The target was a C-type lectin domain-containing protein from the fish order Cyprinodontiformes, and the sequence used may be just one domain of it. The binding site joined a helical stretch, with both acidic and hydrophobic side chains, to neighbouring loops and strands. The binder was a helical miniprotein of 73 residues.

Target sequence: MAAGLSASGNQTECQQDDNNRLSSLIEERDQLNANLTAITQELMKLRESTCPTGWIMPGVSCYYFSNEAGSWDEGRRDCIRRGADLLVMNNAEEKTFLAALIKQEAWIGLNDKETEGSWKWVDGTSPEFKNWLGSQPDNGGTSGRWGEEDCVHVTKDGKASWNDLSCDAAKHWICEKVLKLAV

Starting binder: DERFEEKQRFFIRAAPALERSVAGPYANLTPDDVFELLKRFHPTNSSTPFTDAELRELAPAMLAYLRFVERRQ

This is the structural model for those sequences.
Amino acid sequence: MAAGLSASGNQTECQQDDNNRLSSLIEERDQLNANLTAITQELMKLRESTCPTGWIMPGVSCYYFSNEAGSWDEGRRDCIRRGADLLVMNNAEEKTFLAALIKQEAWIGLNDKETEGSWKWVDGTSPEFKNWLGSQPDNGGTSGRWGEEDCVHVTKDGKASWNDLSCDAAKHWICEKVLKLAV
Amino acid sequence: DERFEEKQRFFIRAAPALERSVAGPYANLTPDDVFELLKRFHPTNSSTPFTDAELRELAPAMLAYLRFVERRQ
């Protein structure tokens, strides 16, 4: 469809060509910005579905083995700072593969700090799967020093066996983060 | 121990490769099946390749890894 033009609009026609080109460039810029926004949102979703650099990612779980040692509370604060918490060991498969990766004795999320003898994971659950070293924890332990050993670490025995120890002792620690599924 | 760290790095590299290469369910795999798979993935151009004994030692842990991944899905 063609529109008739008046000869009195020569400057207007040149300005219309510049305005059409500007409009085209603006539309292109706006489309690129929208695409960039969409890609950025997809990258953020992907980042929340992958482990941080240097973590081990079996499936939807991420594991971090600390390079430093400290108290149980120091280890827990470090895990929380990293967006995780201390390891919760739920089953034999988790224990078995982690045992192959444990280089240093390490704190995990099992403790009886709230109520002596009532072991709880940091997520508030009670252990159903148990992996105590020997007869640990027994009824008050050797010399009856129950209550002094309120925190649990894994050993380097090739089985990741649990040993209760004073929460102030220096051990490495293992953090675990369960990734959110993208839905 | 430097050899332990080599095994750990190999495990971490091989685990996702096995996930991609072996469709589940993993309940029917045996440690011997996993040992044979690990032999295919270990570096052949290394000056100190892993021995069969070392790979057999890793196989139960790798099978547990695969089963753990399967349970979490």

Every structure and effect on binding here is a computed prediction, at best a reasonable guess, and none was measured.

The starting binder met the target with its first and third helices. The first lay against target I56 and A100 to K103, while the third reached target P58 to S61 and N91 to F97. Each mutant was compared with the parent, meaning the best design up to that point.

Honestly, the predicted binding of the A64E mutant looked like a large step backward. Binder A64, in the third helix, had rested against target E93 and T96, and with glutamate there the model could not place the binder reliably. A longer, negative side chain beside E93 may have brought both crowding and repulsion. The parent was kept.

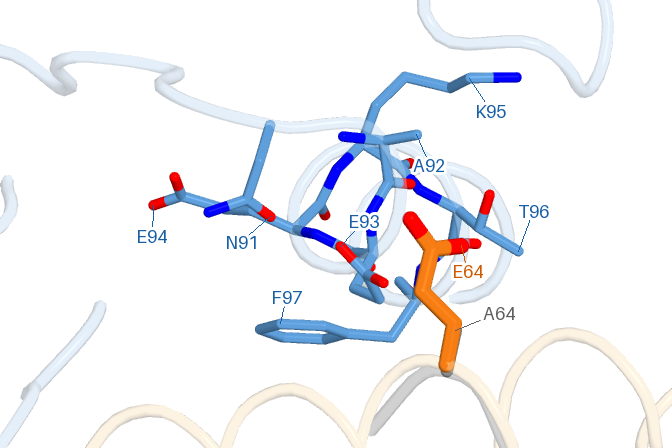
A64E laid onto the parent's pose near target E93 and T96, with the old side chain gray, the new one orange and target residues blue. Each close-up shows one of several predicted models, with close polar atoms joined by dashes; a bond that most other predictions lack is treated as absent in the text.

Against the target, the F4Y, A64V, F68Q form was predicted to perform far worse than the parent, and no dependable pose emerged. Binder F4 had touched target A100 through K103, and F68 had lain against target P58, E94 and F97. Both positions became more polar while position 64 grew bulkier, so any of the three could have been responsible.

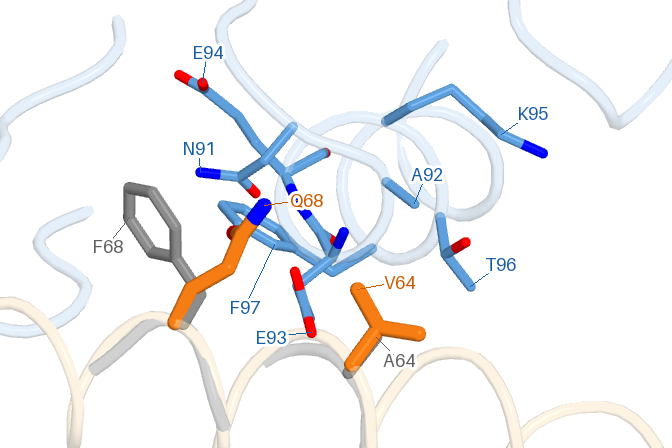
F68Q and A64V laid onto the parent's pose beside target E93, E94, T96 and F97.

Next came Q8D with R71H. Predicted affinity fell sharply, and the binder's placement became uncertain. Binder Q8 had hydrogen bonded to the backbone of target L101, and binder R71 had formed a salt bridge with target E93. Aspartate is shorter and cannot normally donate that hydrogen bond, while histidine is mostly uncharged, so both links were plausibly lost.

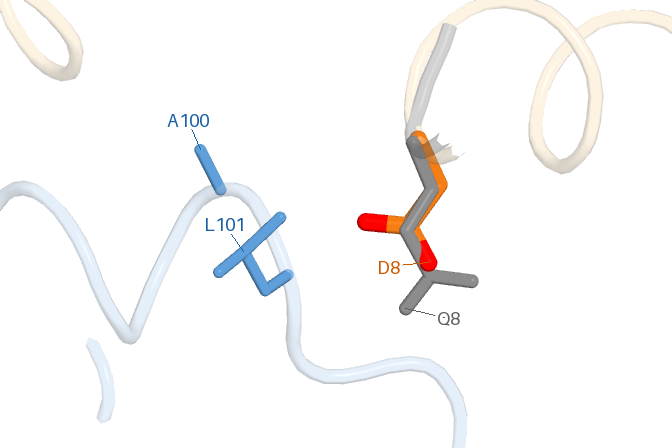
Q8D laid onto the parent's pose near target A100 and L101.

When the binder took on P60A, A64V and R71E, its predicted engagement was severely impaired. Binder P60, in the third helix, had only grazed target T96. The other substitutions enlarged the small side chain at 64 and put a negative charge where arginine had paired with target E93. Both were plausible liabilities, though the lack of a trustworthy pose left this unresolved.

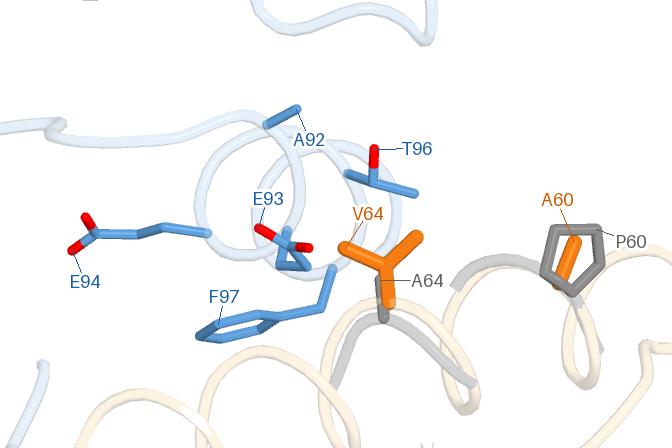
A64V and P60A laid onto the parent's pose near target E93, T96 and F97.

Under E5L, Q8M and I12V, predicted affinity went down steeply, with no settled binding arrangement. These first-helix substitutions removed the acid that had paired with target K103, removed the amide at target L101, and shortened the side chain touching target I56. Added hydrophobicity at 5 and 8 may have been a poor exchange for specific polar links.

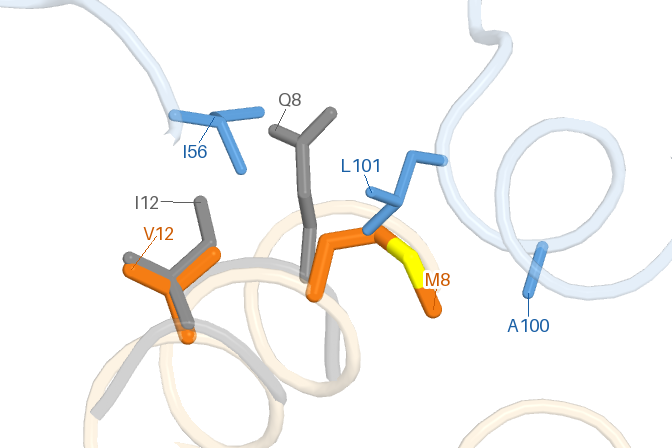
I12V and Q8M laid onto the parent's pose near target I56, A100 and L101.

The F68R, R71H mutant looked like a major setback in the prediction, and its pose was unreliable. Arginine at binder position 68 might seem a natural partner for target E94, but the phenylalanine had also covered target P58 and F97. Losing that ring, the charge at 71, or both could explain the result.

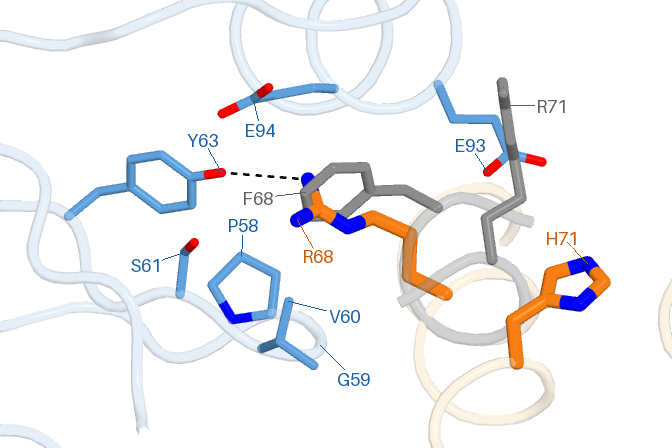
F68R and R71H with target P58 to S61, Y63, E93 and E94.

The F4R, Q8W, V69T form was expected to perform far worse than the parent and could not be docked with confidence. It put a charge next to target L101 and K103, a bulky ring in place of binder Q8, and a hydroxyl where binder V69 had met target P58 and G59. Their individual costs could not be separated.

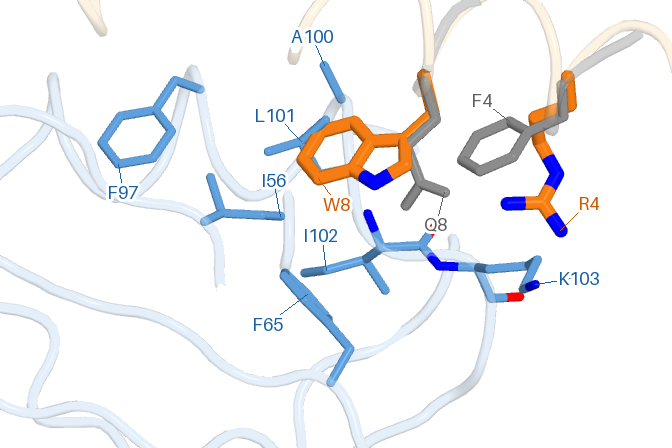
F4R and Q8W laid onto the parent's pose near target I56, F65, F97 and A100 to K103.

Then came F4Q, A61L and F68A. Predicted affinity worsened greatly, and the model found no convincing complex. Two of the binder's aromatic contacts were removed at once, while A61, which had sat against target F97, became much larger. The mutant may have left gaps in some places and crowded another.

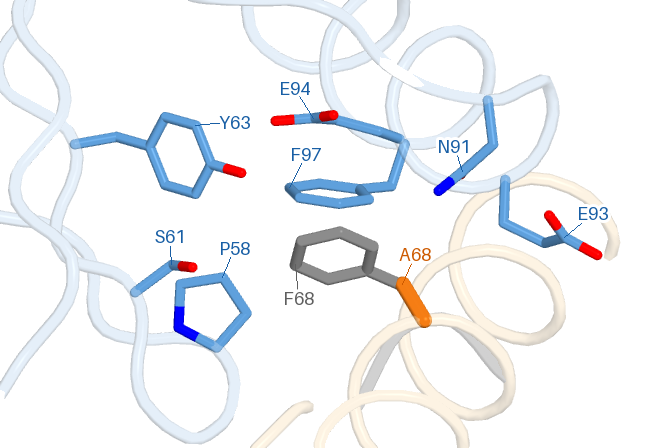
F68A laid onto the parent's pose near target P58, E93, E94 and F97.

With I12S, the binder's predicted engagement was enhanced. Isoleucine at this first-helix position had leaned on target I56. Serine kept that contact and added a hydrogen bond to the backbone of target M57, suggesting that a small polar group suited the edge of this loop. Elsewhere, binder K7 gained a hydrogen bond to the backbone of target A100, and binder F68 exchanged target P58 for V60 and N91. Binder V69 lost touch with target P58 and G59, so the interface seemed to have resettled. This mutant became the parent.

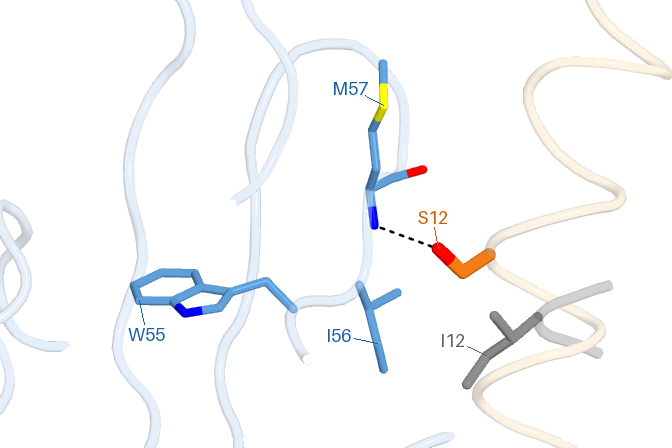
I12S beside target W55, I56 and M57.

Under F11V, Y65W and F68K, predicted affinity dropped far below the parent's, and no credible pose remained. All three original binder rings had touched target F97. F11 had also reached target L101, and Y65 had hydrogen bonded to the backbone of target P58. Shrinking one ring, enlarging another and swapping the third for a charge probably disrupted this aromatic cluster.

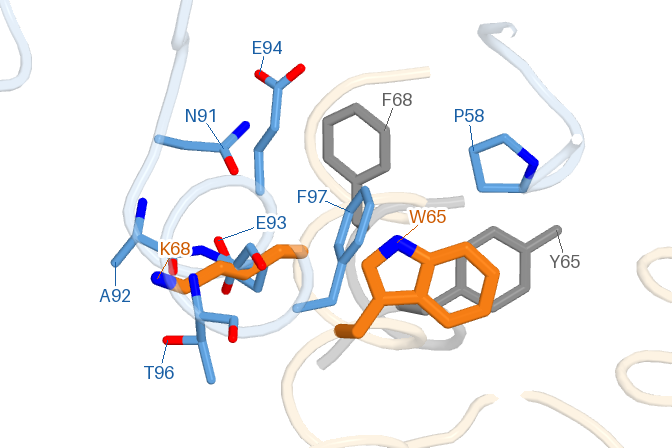
F68K and Y65W laid onto the parent's pose near target P58, E93, E94 and F97.

Honestly, the Q8R, F10L mutant looked like a large predicted step backward. Binder R8 kept glutamine's contact and backbone hydrogen bond with target L101, while trading target I56 for F65. Binder position 10 had no lasting target contact before or after, and binder F68 lost its contact with target E93. These modest changes did not explain so large a decline.

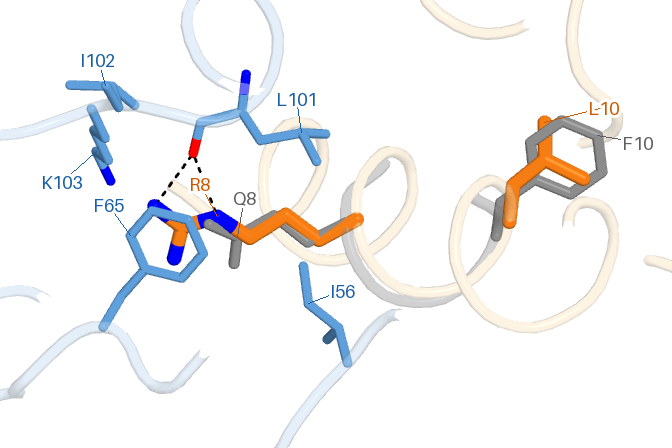
Q8R and F10L with target I56, F65 and L101 to K103.

Against the target, the Q8R, R72N form was predicted to perform better than the parent. Binder R8 again lay along target F65 and L101 and bonded to the L101 backbone, as suits a long side chain with a hydrogen-donating tip. Binder N72 touched target V60, as the arginine had. The contrast with the previous mutant hinted that F10L had been harmful, perhaps through the binder's own fold, although R72N might also have helped. Both Q8R and R72N were carried forward.

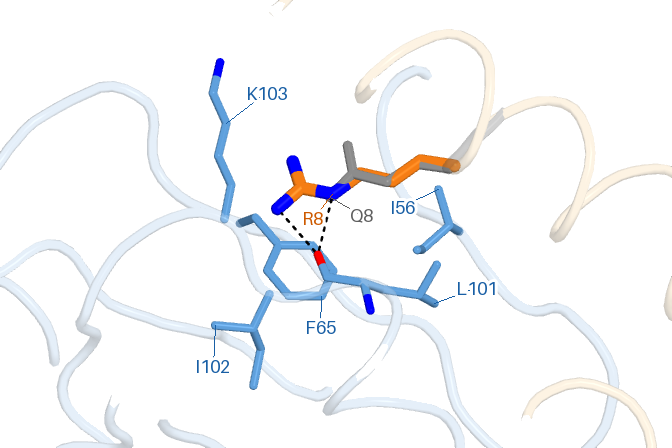
Q8R with target I56, F65 and L101 to K103.

A15Y was then paired with N72F. Predicted affinity was much reduced, and the binding mode was left undefined. Binder A15 had just brushed target M57, and binder N72 had touched target V60. Aromatic rings might have been attractive beside these hydrophobic residues, but one or both may have been too large for the space.

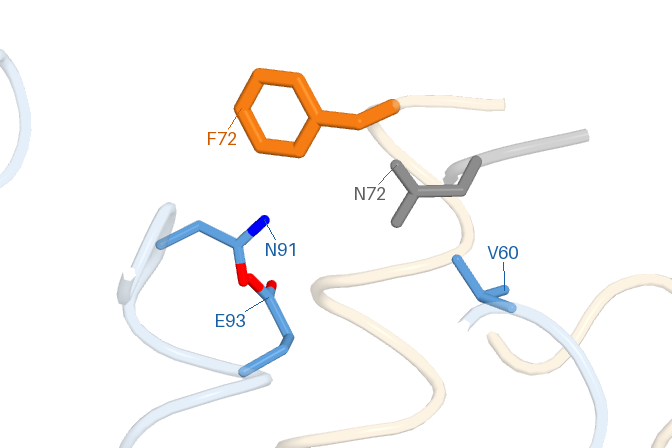
N72F laid onto the parent's pose near target V60, N91 and E93.

When the binder took on A64E and Y65L, its modelled engagement was badly impaired, with no reliable placement. Binder Y65 had been lying against target M57 and F97, where leucine would offer no flat ring. However, A64E alone had been very damaging in the starting design, so this mutant said little about leucine itself.

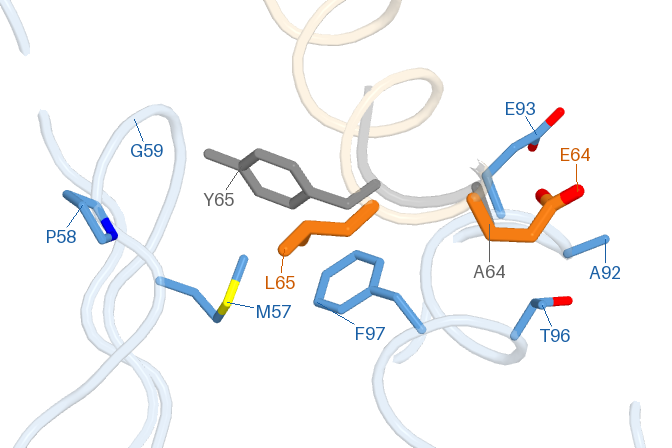
Y65L and A64E laid onto the parent's pose near target M57, P58, E93, T96 and F97.

Under A64V, predicted affinity went down sharply, and the pose again became uncertain. Here valine was tested alone at the binder position facing target E93 and T96. Since a neutral side chain fared as poorly as glutamate, limited room was the simplest shared explanation, though valine also suits helices less well than alanine does. This substitution might by itself have accounted for the two earlier mutants that carried it.

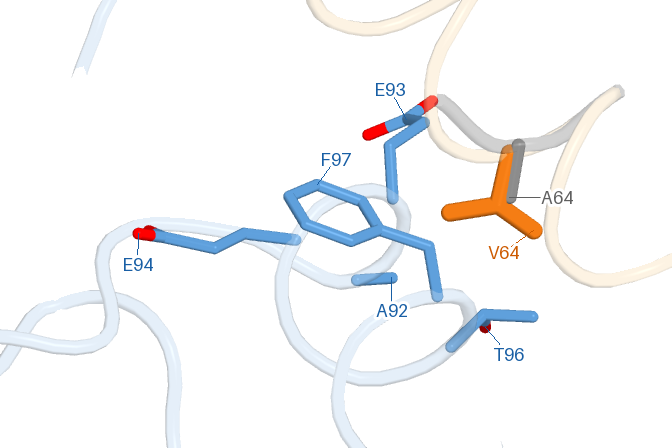
A64V laid onto the parent's pose near target E93, T96 and F97.

The P16A, A23P, R71K mutant looked like an improvement in the prediction. Binder K71 preserved the salt bridge to target E93 and also rested against that residue. Binder positions 16 and 23 made no persistent target contact, but taking proline out of a helix and putting one into a loop could have steadied the fold. No single substitution could be credited, and all three passed into the new parent.

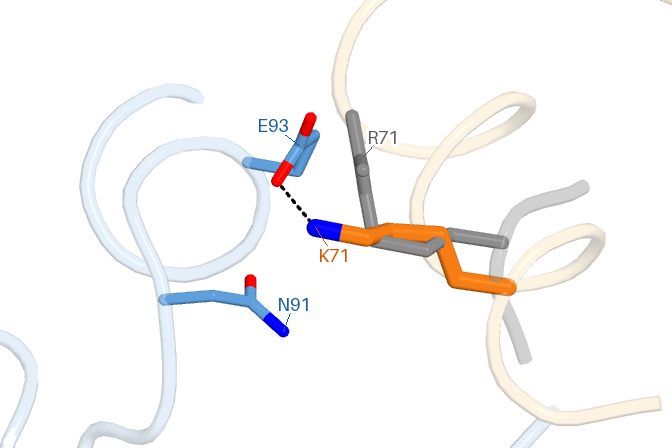
R71K beside target N91 and E93.

Against the target, the E19R, N28R, N72R form was predicted to perform on a par with the parent. Binder E19 had scarcely reached target R47 and G59, whereas R19 formed a salt bridge with target E48 and a hydrogen bond to the backbone of target P58. Binder position 28, in a loop, still had no stable contact, and position 72 still touched target V60. The new bonds brought no net gain, perhaps because exposed polar pairs compete with water, and the parent was kept.

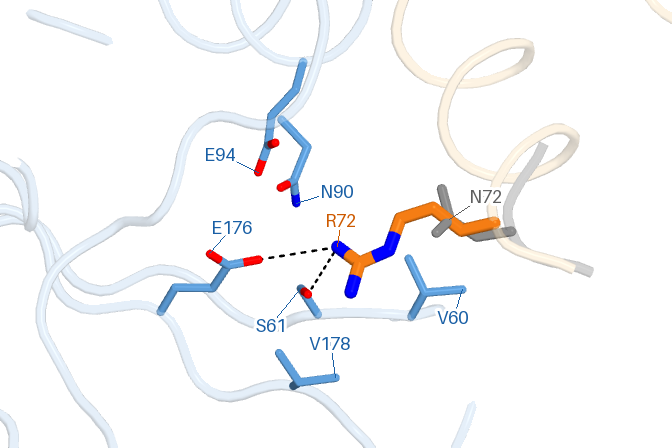
N72R with target V60, S61, E94 and E176.

The best design overall therefore carried Q8R, I12S, P16A, A23P, R71K and R72N. It was predicted to bind far better than the starting design, with a confidently modelled interface.

Final binder: DERFEEKRRFFSRAAAALERSVPGPYANLTPDDVFELLKRFHPTNSSTPFTDAELRELAPAMLAYLRFVEKNQ

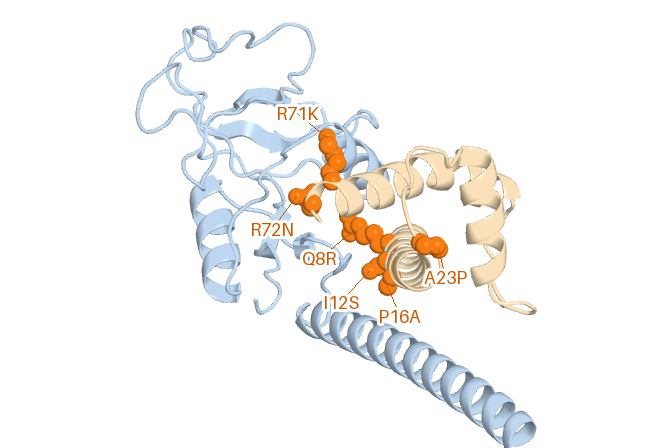
The whole final complex, with the target pale blue, the binder pale orange and the side chains that differ from the start as orange spheres.

Taken together, the predictions favored a hydrophobic centre with well-placed polar links around it. Binder F11, Y65 and F68 gathered around target F97, with A61 alongside, while binder F4 covered target L101 to K103. Every mutant that replaced one of these rings fared far worse, though always with other substitutions present. Beside the rings, the target appeared to want hydrogen bond donors for its exposed backbone: binder K7 at target A100, R8 at L101, Y65 at G59, and the small S12 at M57, the one gain traced to a single substitution. A positive side chain at binder position 71, arginine or lysine, suited target E93, and position 72 appeared to accept asparagine or arginine.

The clearest thing to avoid was replacing alanine at binder position 64, opposite target E93 and T96, where both larger side chains tried were heavily penalized. With less certainty, the predictions also argued against losing the positive charge at 71, putting aspartate or a hydrophobic residue at 8, and adding bulky rings at 15 and 72.